# Substitutions in a nanobody against a Chloroflexota STAS domain-containing protein

Target, a STAS domain-containing protein from Chloroflexota: MTPLHEEHVALPETILGGRDATTREELLSRFRAMPANSLLVLDLETVQFMDYSWADEIIASLLKASRKAKAPRFVVVRQPSISVSESIEAAVSLHGLTCVKVDSEGKASVLGNLSPSLRQTYDMAVARGQISAQDLPDALSPSTKSNRLKELERRGLLYRVGEEVIDGGGRRFIYEPVR

Starting nanobody (both chains are numbered sequentially): QVQLQESGGGLVAAGGSLRLSCAASGNVDKIEVTGWYRQAPGKERELVASIYADDFTIYADSVKGRFTISRDNAKNTVYLAMASLKPEDTAVYYCAASDRDLDIDGILAGRGFQYWGQGTQVTVSS

The predicted pose of the binder on its target:
């Protein structure tokens, strides 16, 4: 499978507090216009300040749109400062959402509320580059293994890149982390 | 506030079929996930199937391929179609709903469901 098509959005160095429905609607419109299997990348390297209100209004809205989309479209934030990461964490956690963060070294992690087992599964996918049910603990039933991967896919944290035939004629889906 | 009412339980011969219904009333627009659970005497309550507002579904291994969960939004009703019933399916079946988007670990544990029905008995005779 080819990598996701990336579309980058640059943001101003100082993002003043307050609610700006025009900015939100412009970003949402752009996101909804992206083709299937696209990744909207919010480049936050130069953002020195982002308050909670802006993170809630913009980031959470994009993640909600991603989750409701009929075609797979994803969102990541790249290189947020510690304080910007905290604002995003607070906003997405309030809504029960999760957001992929990629740091300056290219390391992906998840902001927001995610159970320890799901977080460990995502982290394993990042470490390996790919993941399938075969990689999950043997103590889990086959249905539980596949449901965990489907849940991460549903949350926009993994995307399906292929499948393989297994003994007995069944199929196993192969995922890569959204990053 | 949401109220849930189950129906469709009863006695059926092994190999038979039943369809359970879970009718929701009240503040139903906020429901994010609905699940069916069952509890046989002396056993812990266990997941049977669940369906999310976006139509994502989860099935327990023991019922996969035999049971189907579905939703009719016009009637605010979630169904559990049960086929190829076995004596081990004998249990009280409970409908549960949440206005929160629960993850699979919560679904498997039955955690985070705010609204529960009173249950409907399903008995499968040999």
């Amino acid at each position: 499978m080819t990598p996701l098509h990336e579309e980058h959005v640059a943001l101003p160095e100082t993002i003043l507090g307050g609610r700006d429905a025009t900015t939100r609607e412009e970003l949402l419109s752009r996101f909804r216009a992206m083709p299937a299997n696209s990744l909207l990348v919010l480049d936050l390297e130069t953002v020195q300040f982002m308050d909670y209100s802006w993170a809630d209004e913009i980031i959470a809205s994009l993640l909600k749109a991603s989750r409701k989309a009929k075609a797979p479209r994803f969102v990541v934030v790249r290189q947020p400062s510690i304080s910007v990461s905290e604002s995003i964490e607070a906003a997405v956690s309030l809504h029960g959402l999760t957001c992929v963060k990629v740091d300056s070294e290219g390391k992906a992690s998840v902001l927001g509320n995610l159970s320890p087992s799901l977080r460990q599964t995502y982290d394993m996918a990042v470490a390996r580059g790919q993941i399938s049910a075969q990689d999950l603990p043997d103590a889990l039933s086959p249905s539980t293994k596949s449901n965990r991967l489907k849940e991460l896919e549903r949350r926009g944290l993994l995307y399906r890149v292929g499948e393989e035939v297994i003994d007995g004629g069944g199929r196993r889906f192969i995922y890569e982390p959204v990053r | 506030q949401v109220q849930l009412q189950e129906s469709g339980g009863g006695l059926v011969a092994a190999g038979g079929s039943l369809r359970l219904s879970c009718a929701a009333s009240g503040n139903v627009d906020k429901i994010e996930v609905t699940g069916w659970y069952r509890q046989a005497p002396g056993k812990e309550r266990e997941l049977v199937a669940s369906i999310y507002a976006d139509d994502f579904t989860i099935y327990a291994d023991s019922v996969k391929g035999r049971f189907t969960i579905s939703r009719d939004n016009a009637k605010n009703t979630v169904y559990l179609a049960m086929a190829s019933l076995k004596p081990e399916d004998t249990a009280v079946y409970y409908c549960a709903a949440s206005d929160r988007d629960l993850d699979i670990d919560g679904i498997l544990a039955g955690r985070g469901f705010q609204y529960w029905g009173q249950g409907t008995q399903v008995t499968v005779s040999s």

All structures and binding outcomes here come from computation, and none from experiment.

## Trial 1: Phe56→Leu

For Phe56→Leu, in the binder's CDR2, predicted binding is weakened relative to the starting sequence. A smaller aliphatic group replaces an aromatic ring, but neither design is placed reliably on the target, so no contact explains the loss. The parent sequence, meaning the best design so far, remains the starting one.

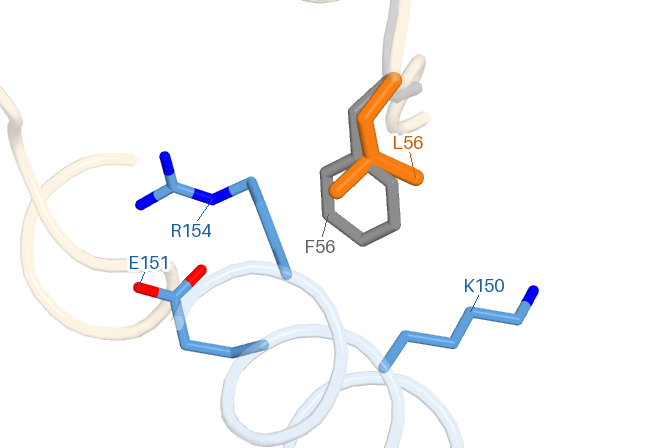
Phe56→Leu near target Lys150, Glu151 and Arg154, with the old side chain gray, the new one orange and target residues blue. The close-ups each come from a single predicted structure, whose polar contacts are dashed; a bond that most other predictions lack is treated as absent in the text.

## Trial 2: Tyr52→Asp/Asp54→Lys/Asp101→Gln/Asp103→His

If the binder carries Tyr52→Asp/Asp54→Lys/Asp101→Gln/Asp103→His, it is predicted to bind less strongly. The substitutions rearrange charge in CDR2 and remove two carboxylates from CDR3. With no dependable model of either complex, the cause is unknown, and the set is discarded.

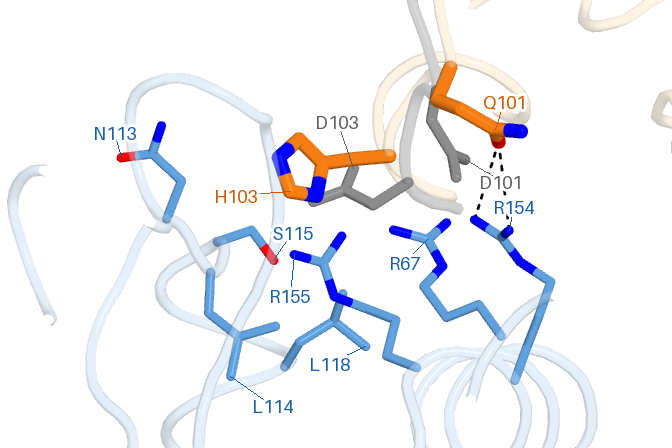
Asp101→Gln/Asp103→His, with target residues including Arg67, Ser115, Arg154 and Arg155.

## Trial 3: Tyr52→Asn/Asp101→Gly

Compared with the parent sequence, Tyr52→Asn/Asp101→Gly computes as negative for binding. CDR2 loses a ring, while CDR3 loses a charge and gains flexibility. The binding geometry is still uncertain, and neither substitution is kept.

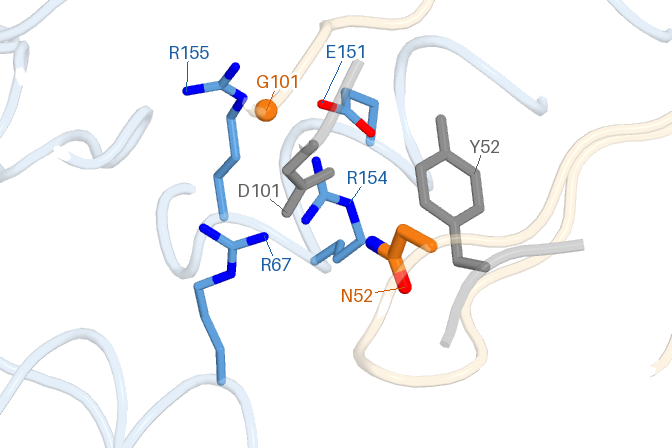
Tyr52→Asn/Asp101→Gly, with target Arg67, Glu151, Arg154 and Arg155.

## Trial 4: Tyr52→Glu

With Tyr52→Glu alone, the prediction is weakened binding. This isolates a preference for tyrosine over glutamate at this CDR2 position, although no trustworthy contacts show why. Tyr52 stays.

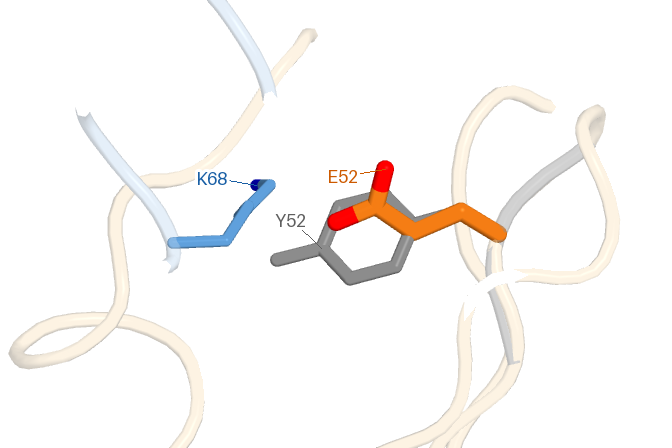
Tyr52→Glu near target Lys68, with the old binder laid onto the new pose.

## Trial 5: Tyr52→Leu/Asp54→Ser/Ile104→Tyr/Asp105→Tyr

Given Tyr52→Leu/Asp54→Ser/Ile104→Tyr/Asp105→Tyr, the binder is expected to hold the target less strongly. Removing two charges and adding two rings to CDR3 yields no settled complex to interpret. The parent sequence stands.

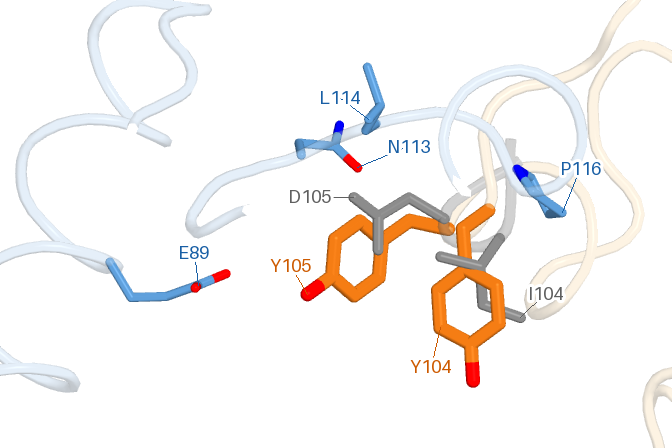
Ile104→Tyr/Asp105→Tyr near target Glu89, Asn113, Leu114 and Pro116, with the old binder laid onto the new pose.

## Trial 6: Gly110→Ala

The computed effect of Gly110→Ala on binding is roughly flat. The added methyl group in CDR3 leaves the binder's placement as uncertain as before and is not retained.

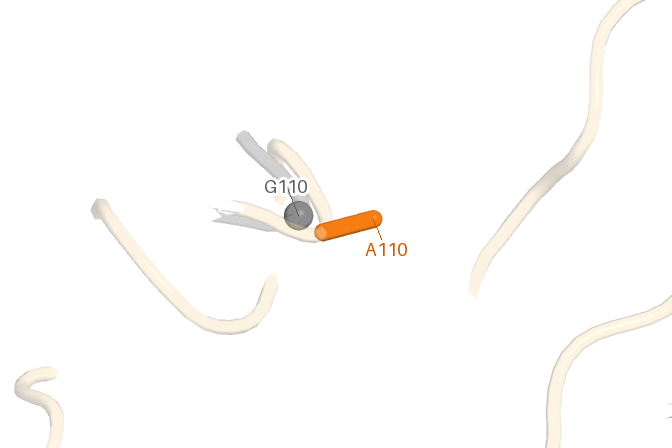
Gly110→Ala, with no target residue close enough to draw.

## Trial 7: Asp103→Glu

For Asp103→Glu in CDR3, predicted binding is improved, and a credible complex emerges. The binder's Glu103 hydrogen-bonds to both the backbone and the side chain of target Ser115 and rests against Leu118. Its extra methylene plausibly gives the carboxylate the reach needed in this orientation. The variant becomes the parent sequence.

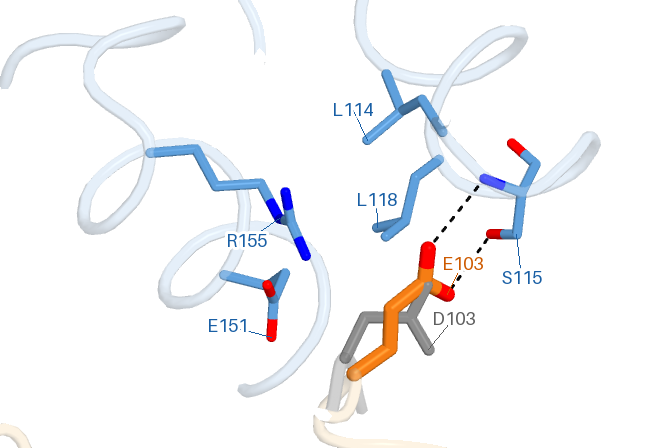
Asp103→Glu, with target Leu114, Ser115, Leu118, Glu151 and Arg155.

## Trial 8: Ile104→Asn

If CDR3 receives Ile104→Asn, the binder is predicted to bind less strongly. Ile104 lies against target Asn147 and Glu151, and its backbone hydrogen-bonds to Glu151. With asparagine, the complex is no longer well defined. A small polar side chain may cover this helical surface less effectively, and Ile104 is kept.

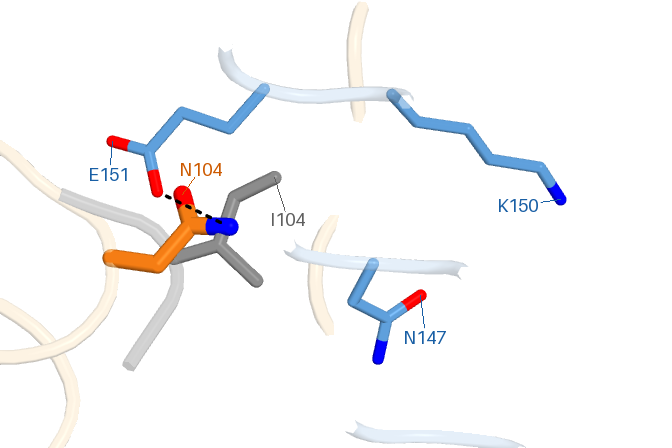
Ile104→Asn, with target Asn147, Lys150 and Glu151.

## Trial 9: Glu103→Tyr

Against the parent sequence, Glu103→Tyr computes as about neutral for binding. Tyrosine keeps the hydrogen bond to the backbone of target Ser115 but loses the one to its side chain. It leans on Ser115, Leu118, Glu151 and Arg155, while the binder's Ile104 gains contact with target Lys150. Broader packing may offset the lost bond, so a charge seems unnecessary here. Glu103 remains.

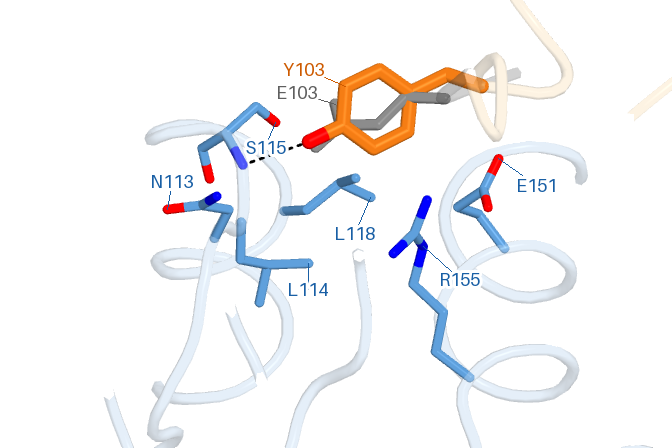
Glu103→Tyr, with target residues including Ser115, Leu118, Glu151 and Arg155.

## Trial 10: Asp54→Asn/Glu103→Asp

With Asp54→Asn/Glu103→Asp, the prediction is improved binding, and the binder shifts on the target. In CDR2, Asp54 forms a salt bridge with target Arg154, whereas Asn54 hydrogen-bonds to the backbone of target Arg67 and touches Lys68. Position 103 gives up target Ser115 and Leu118, and its aspartate sits near the like charge of target Glu151.

Other binder residues gain partners: Glu32 and Asp55 form salt bridges with target Lys68 and Lys70, respectively, and Tyr52 hydrogen-bonds to target Arg154. Because Asp103 is the starting residue, this design differs from the start only by Asp54→Asn, which isolates the gain over that sequence. The neutral amide may favor an arrangement that engages more of CDR1 and CDR2. This is the new parent sequence.

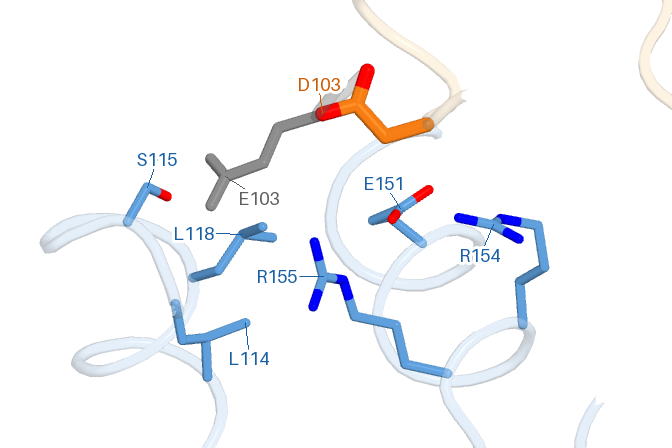
Glu103→Asp, with target residues including Ser115, Leu118, Glu151 and Arg154.

## Trial 11: Tyr52→Phe/Asp55→Glu/Leu102→Gly/Asp103→Ser

Carrying Tyr52→Phe/Asp55→Glu/Leu102→Gly/Asp103→Ser, the binder is expected to bind far less strongly, and it has no reliable placement. In the parent sequence, Tyr52 and the backbone of Leu102 both hydrogen-bond to target Arg154, while Asp55 pairs with target Lys70. Phenylalanine lacks the hydroxyl, glycine loosens the loop, and glutamate moves the charge outward. Any of these could outweigh relief of the repulsion between Asp103 and target Glu151. All four are discarded.

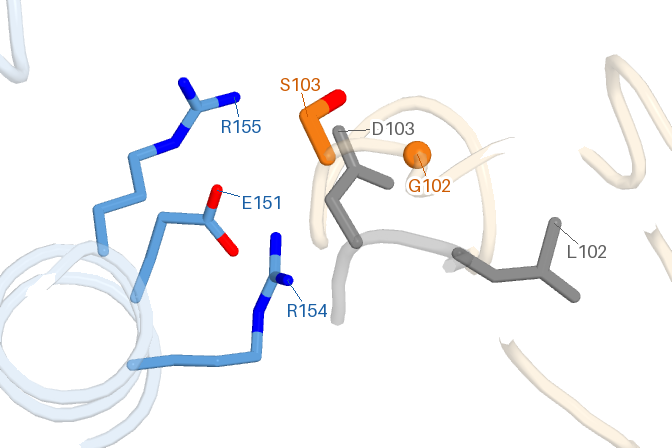
Leu102→Gly/Asp103→Ser, with target Glu151, Arg154 and Arg155.

## Trial 12: Glu32→Leu/Phe56→Trp/Asp99→Val/Ile104→Arg

The computed outcome of Glu32→Leu/Phe56→Trp/Asp99→Val/Ile104→Arg is positive for binding, with another shift in orientation. In CDR1, Leu32 trades a salt bridge with target Lys68 for nonpolar contact, which lysine's long hydrocarbon stem permits. Trp56 covers target Glu153 and Arg154, as phenylalanine did, but no longer reaches Lys150. Position 99 has no consistent partner before or after. Arg104 only grazes target Asn147 and Glu151, giving up isoleucine's closer packing and backbone hydrogen bond.

Elsewhere in the binder, the Asp29 backbone hydrogen-bonds to target Lys68, Ala53 meets the same lysine, and Arg100 settles against target His95. Asn54 loses its bond to target Arg67, while the binder's Arg71 escapes the like charge of target Lys70. The gain may come from this overall reseating, and no single substitution can be credited. All four enter the parent sequence.

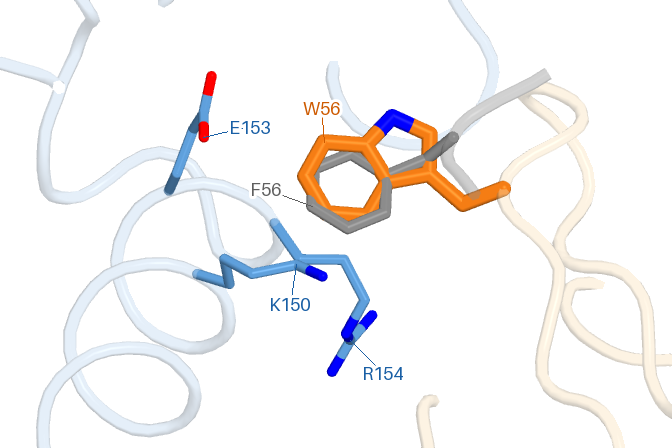
Phe56→Trp, with target Lys150, Glu153 and Arg154.

## Trial 13: Lys30→Asp

For Lys30→Asp in CDR1, predicted binding is improved. Lys30 has no persistent target contact, and Asp30 only brushes target Lys68, so direct contacts explain little. Reversing the charge near a lysine-rich surface may help through longer-range electrostatics. Asp30 is carried forward.

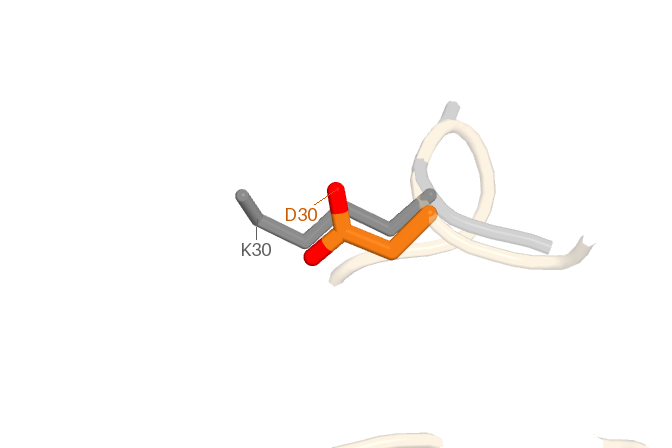
Lys30→Asp, with no target residue close enough to draw.

## Trial 14: Asp101→Thr/Arg104→Gly

If CDR3 takes Asp101→Thr/Arg104→Gly, the binder is predicted to bind far less strongly, with no convincing complex. Asp101 forms a salt bridge with target Arg154, makes a backbone-to-backbone hydrogen bond with His95, and nestles against Gly96 and Leu97. Arg104 rests on target Asn147. Threonine cannot supply the salt bridge, a plausible cause, although glycine's missing side chain and added flexibility may also contribute. The parent sequence is retained.

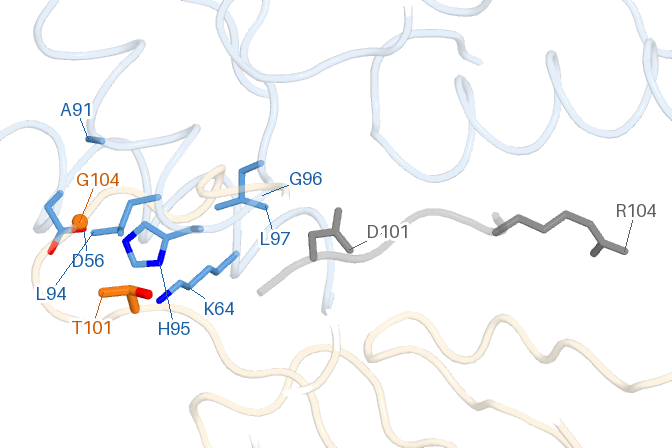
Asp101→Thr/Arg104→Gly, laid onto the earlier design's pose, with target residues including Lys64, Leu94, His95, Gly96 and Leu97.

## Trial 15: Asn54→Leu

Relative to the parent sequence, Asn54→Leu computes as strongly negative for binding. Asn54 touches target Lys68, while leucine spreads across Arg67, Lys68 and Ala69. The binder's Asp103 also loses contact with target Glu151, along with the associated repulsion. These changes do not readily explain the loss. Leucine may suit the polar surroundings poorly or alter the CDR2 turn, and wider contact is evidently no guarantee of a better prediction. Asn54 stays.

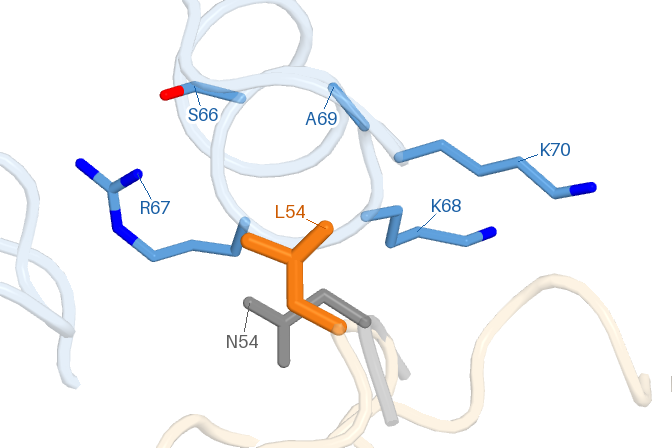
Asn54→Leu, with target Ser66, Arg67, Lys68, Ala69 and Lys70.

## Trial 16: Tyr52→Ile/Trp56→Arg/Arg100→Gly/Asp103→Glu

With Tyr52→Ile/Trp56→Arg/Arg100→Gly/Asp103→Glu, the prediction is greatly weakened binding and an unresolved complex. The set removes both rings that lie against target Arg154 and puts a positive charge in place of one. It also deletes the side chain of Arg100, a residue that touches target His95 and hydrogen-bonds to the Leu94 backbone. Position 103, beside target Glu151, remains acidic. Glu103 helps in trial 7, but in a different orientation, and its effect here cannot be separated. None of the four is kept.

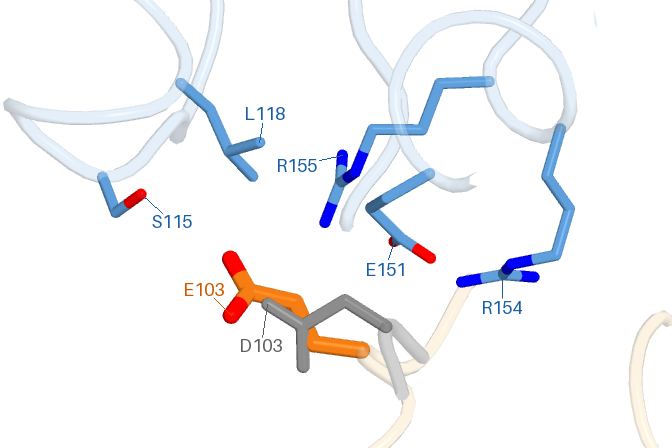
Asp103→Glu, with target Ser115, Leu118, Glu151, Arg154 and Arg155.

## What the predictions favor against this target

The best design comes from trial 13. It differs from the start by Lys30→Asp/Glu32→Leu/Asp54→Asn/Phe56→Trp/Asp99→Val/Ile104→Arg, and it has far better predicted binding and a confidently modelled interface.

Final sequence: QVQLQESGGGLVAAGGSLRLSCAASGNVDDILVTGWYRQAPGKERELVASIYANDWTIYADSVKGRFTISRDNAKNTVYLAMASLKPEDTAVYYCAASVRDLDRDGILAGRGFQYWGQGTQVTVSS

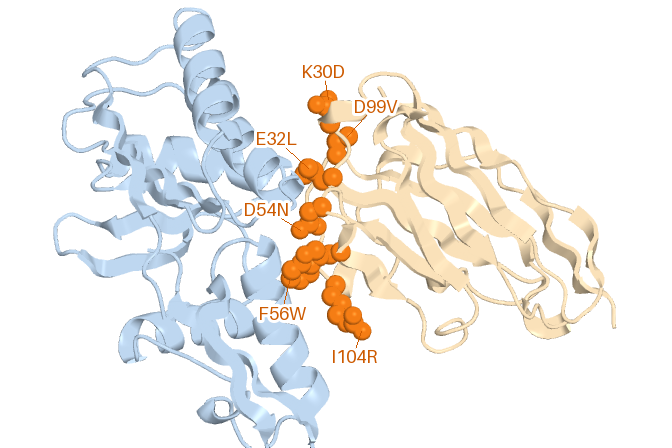
The final complex, with the target pale blue, the binder pale orange and side chains that differ from the start as orange spheres.

The predictions favor a binder that surrounds target Arg154. This takes aromatic side chains at binder positions 52 and 56, with tyrosine's hydroxyl at 52, a carboxylate at 101, and the backbone of Leu102. Binder Arg100 and Asp101 also hold the target's Leu94–Leu97 segment. Most of this support comes from modelled contacts and grouped substitutions, so individual contributions remain uncertain.

At the target's lysine patch, the models favor nonpolar contact from binder Leu32 and Ala53 with Lys68, a backbone hydrogen bond from binder Asp29 to that lysine, and an acidic residue at 55 facing Lys70. The clearest single-position preferences are aspartate over lysine at 30 and asparagine over aspartate or leucine at 54.

The predictions argue against leucine at 54, stripping the rings from CDR2, and substitution sets that put glycine into the contacting stretch of CDR3. The preference at binder position 103 is unsettled, since the best design tolerates an aspartate there beside the like charge of target Glu151.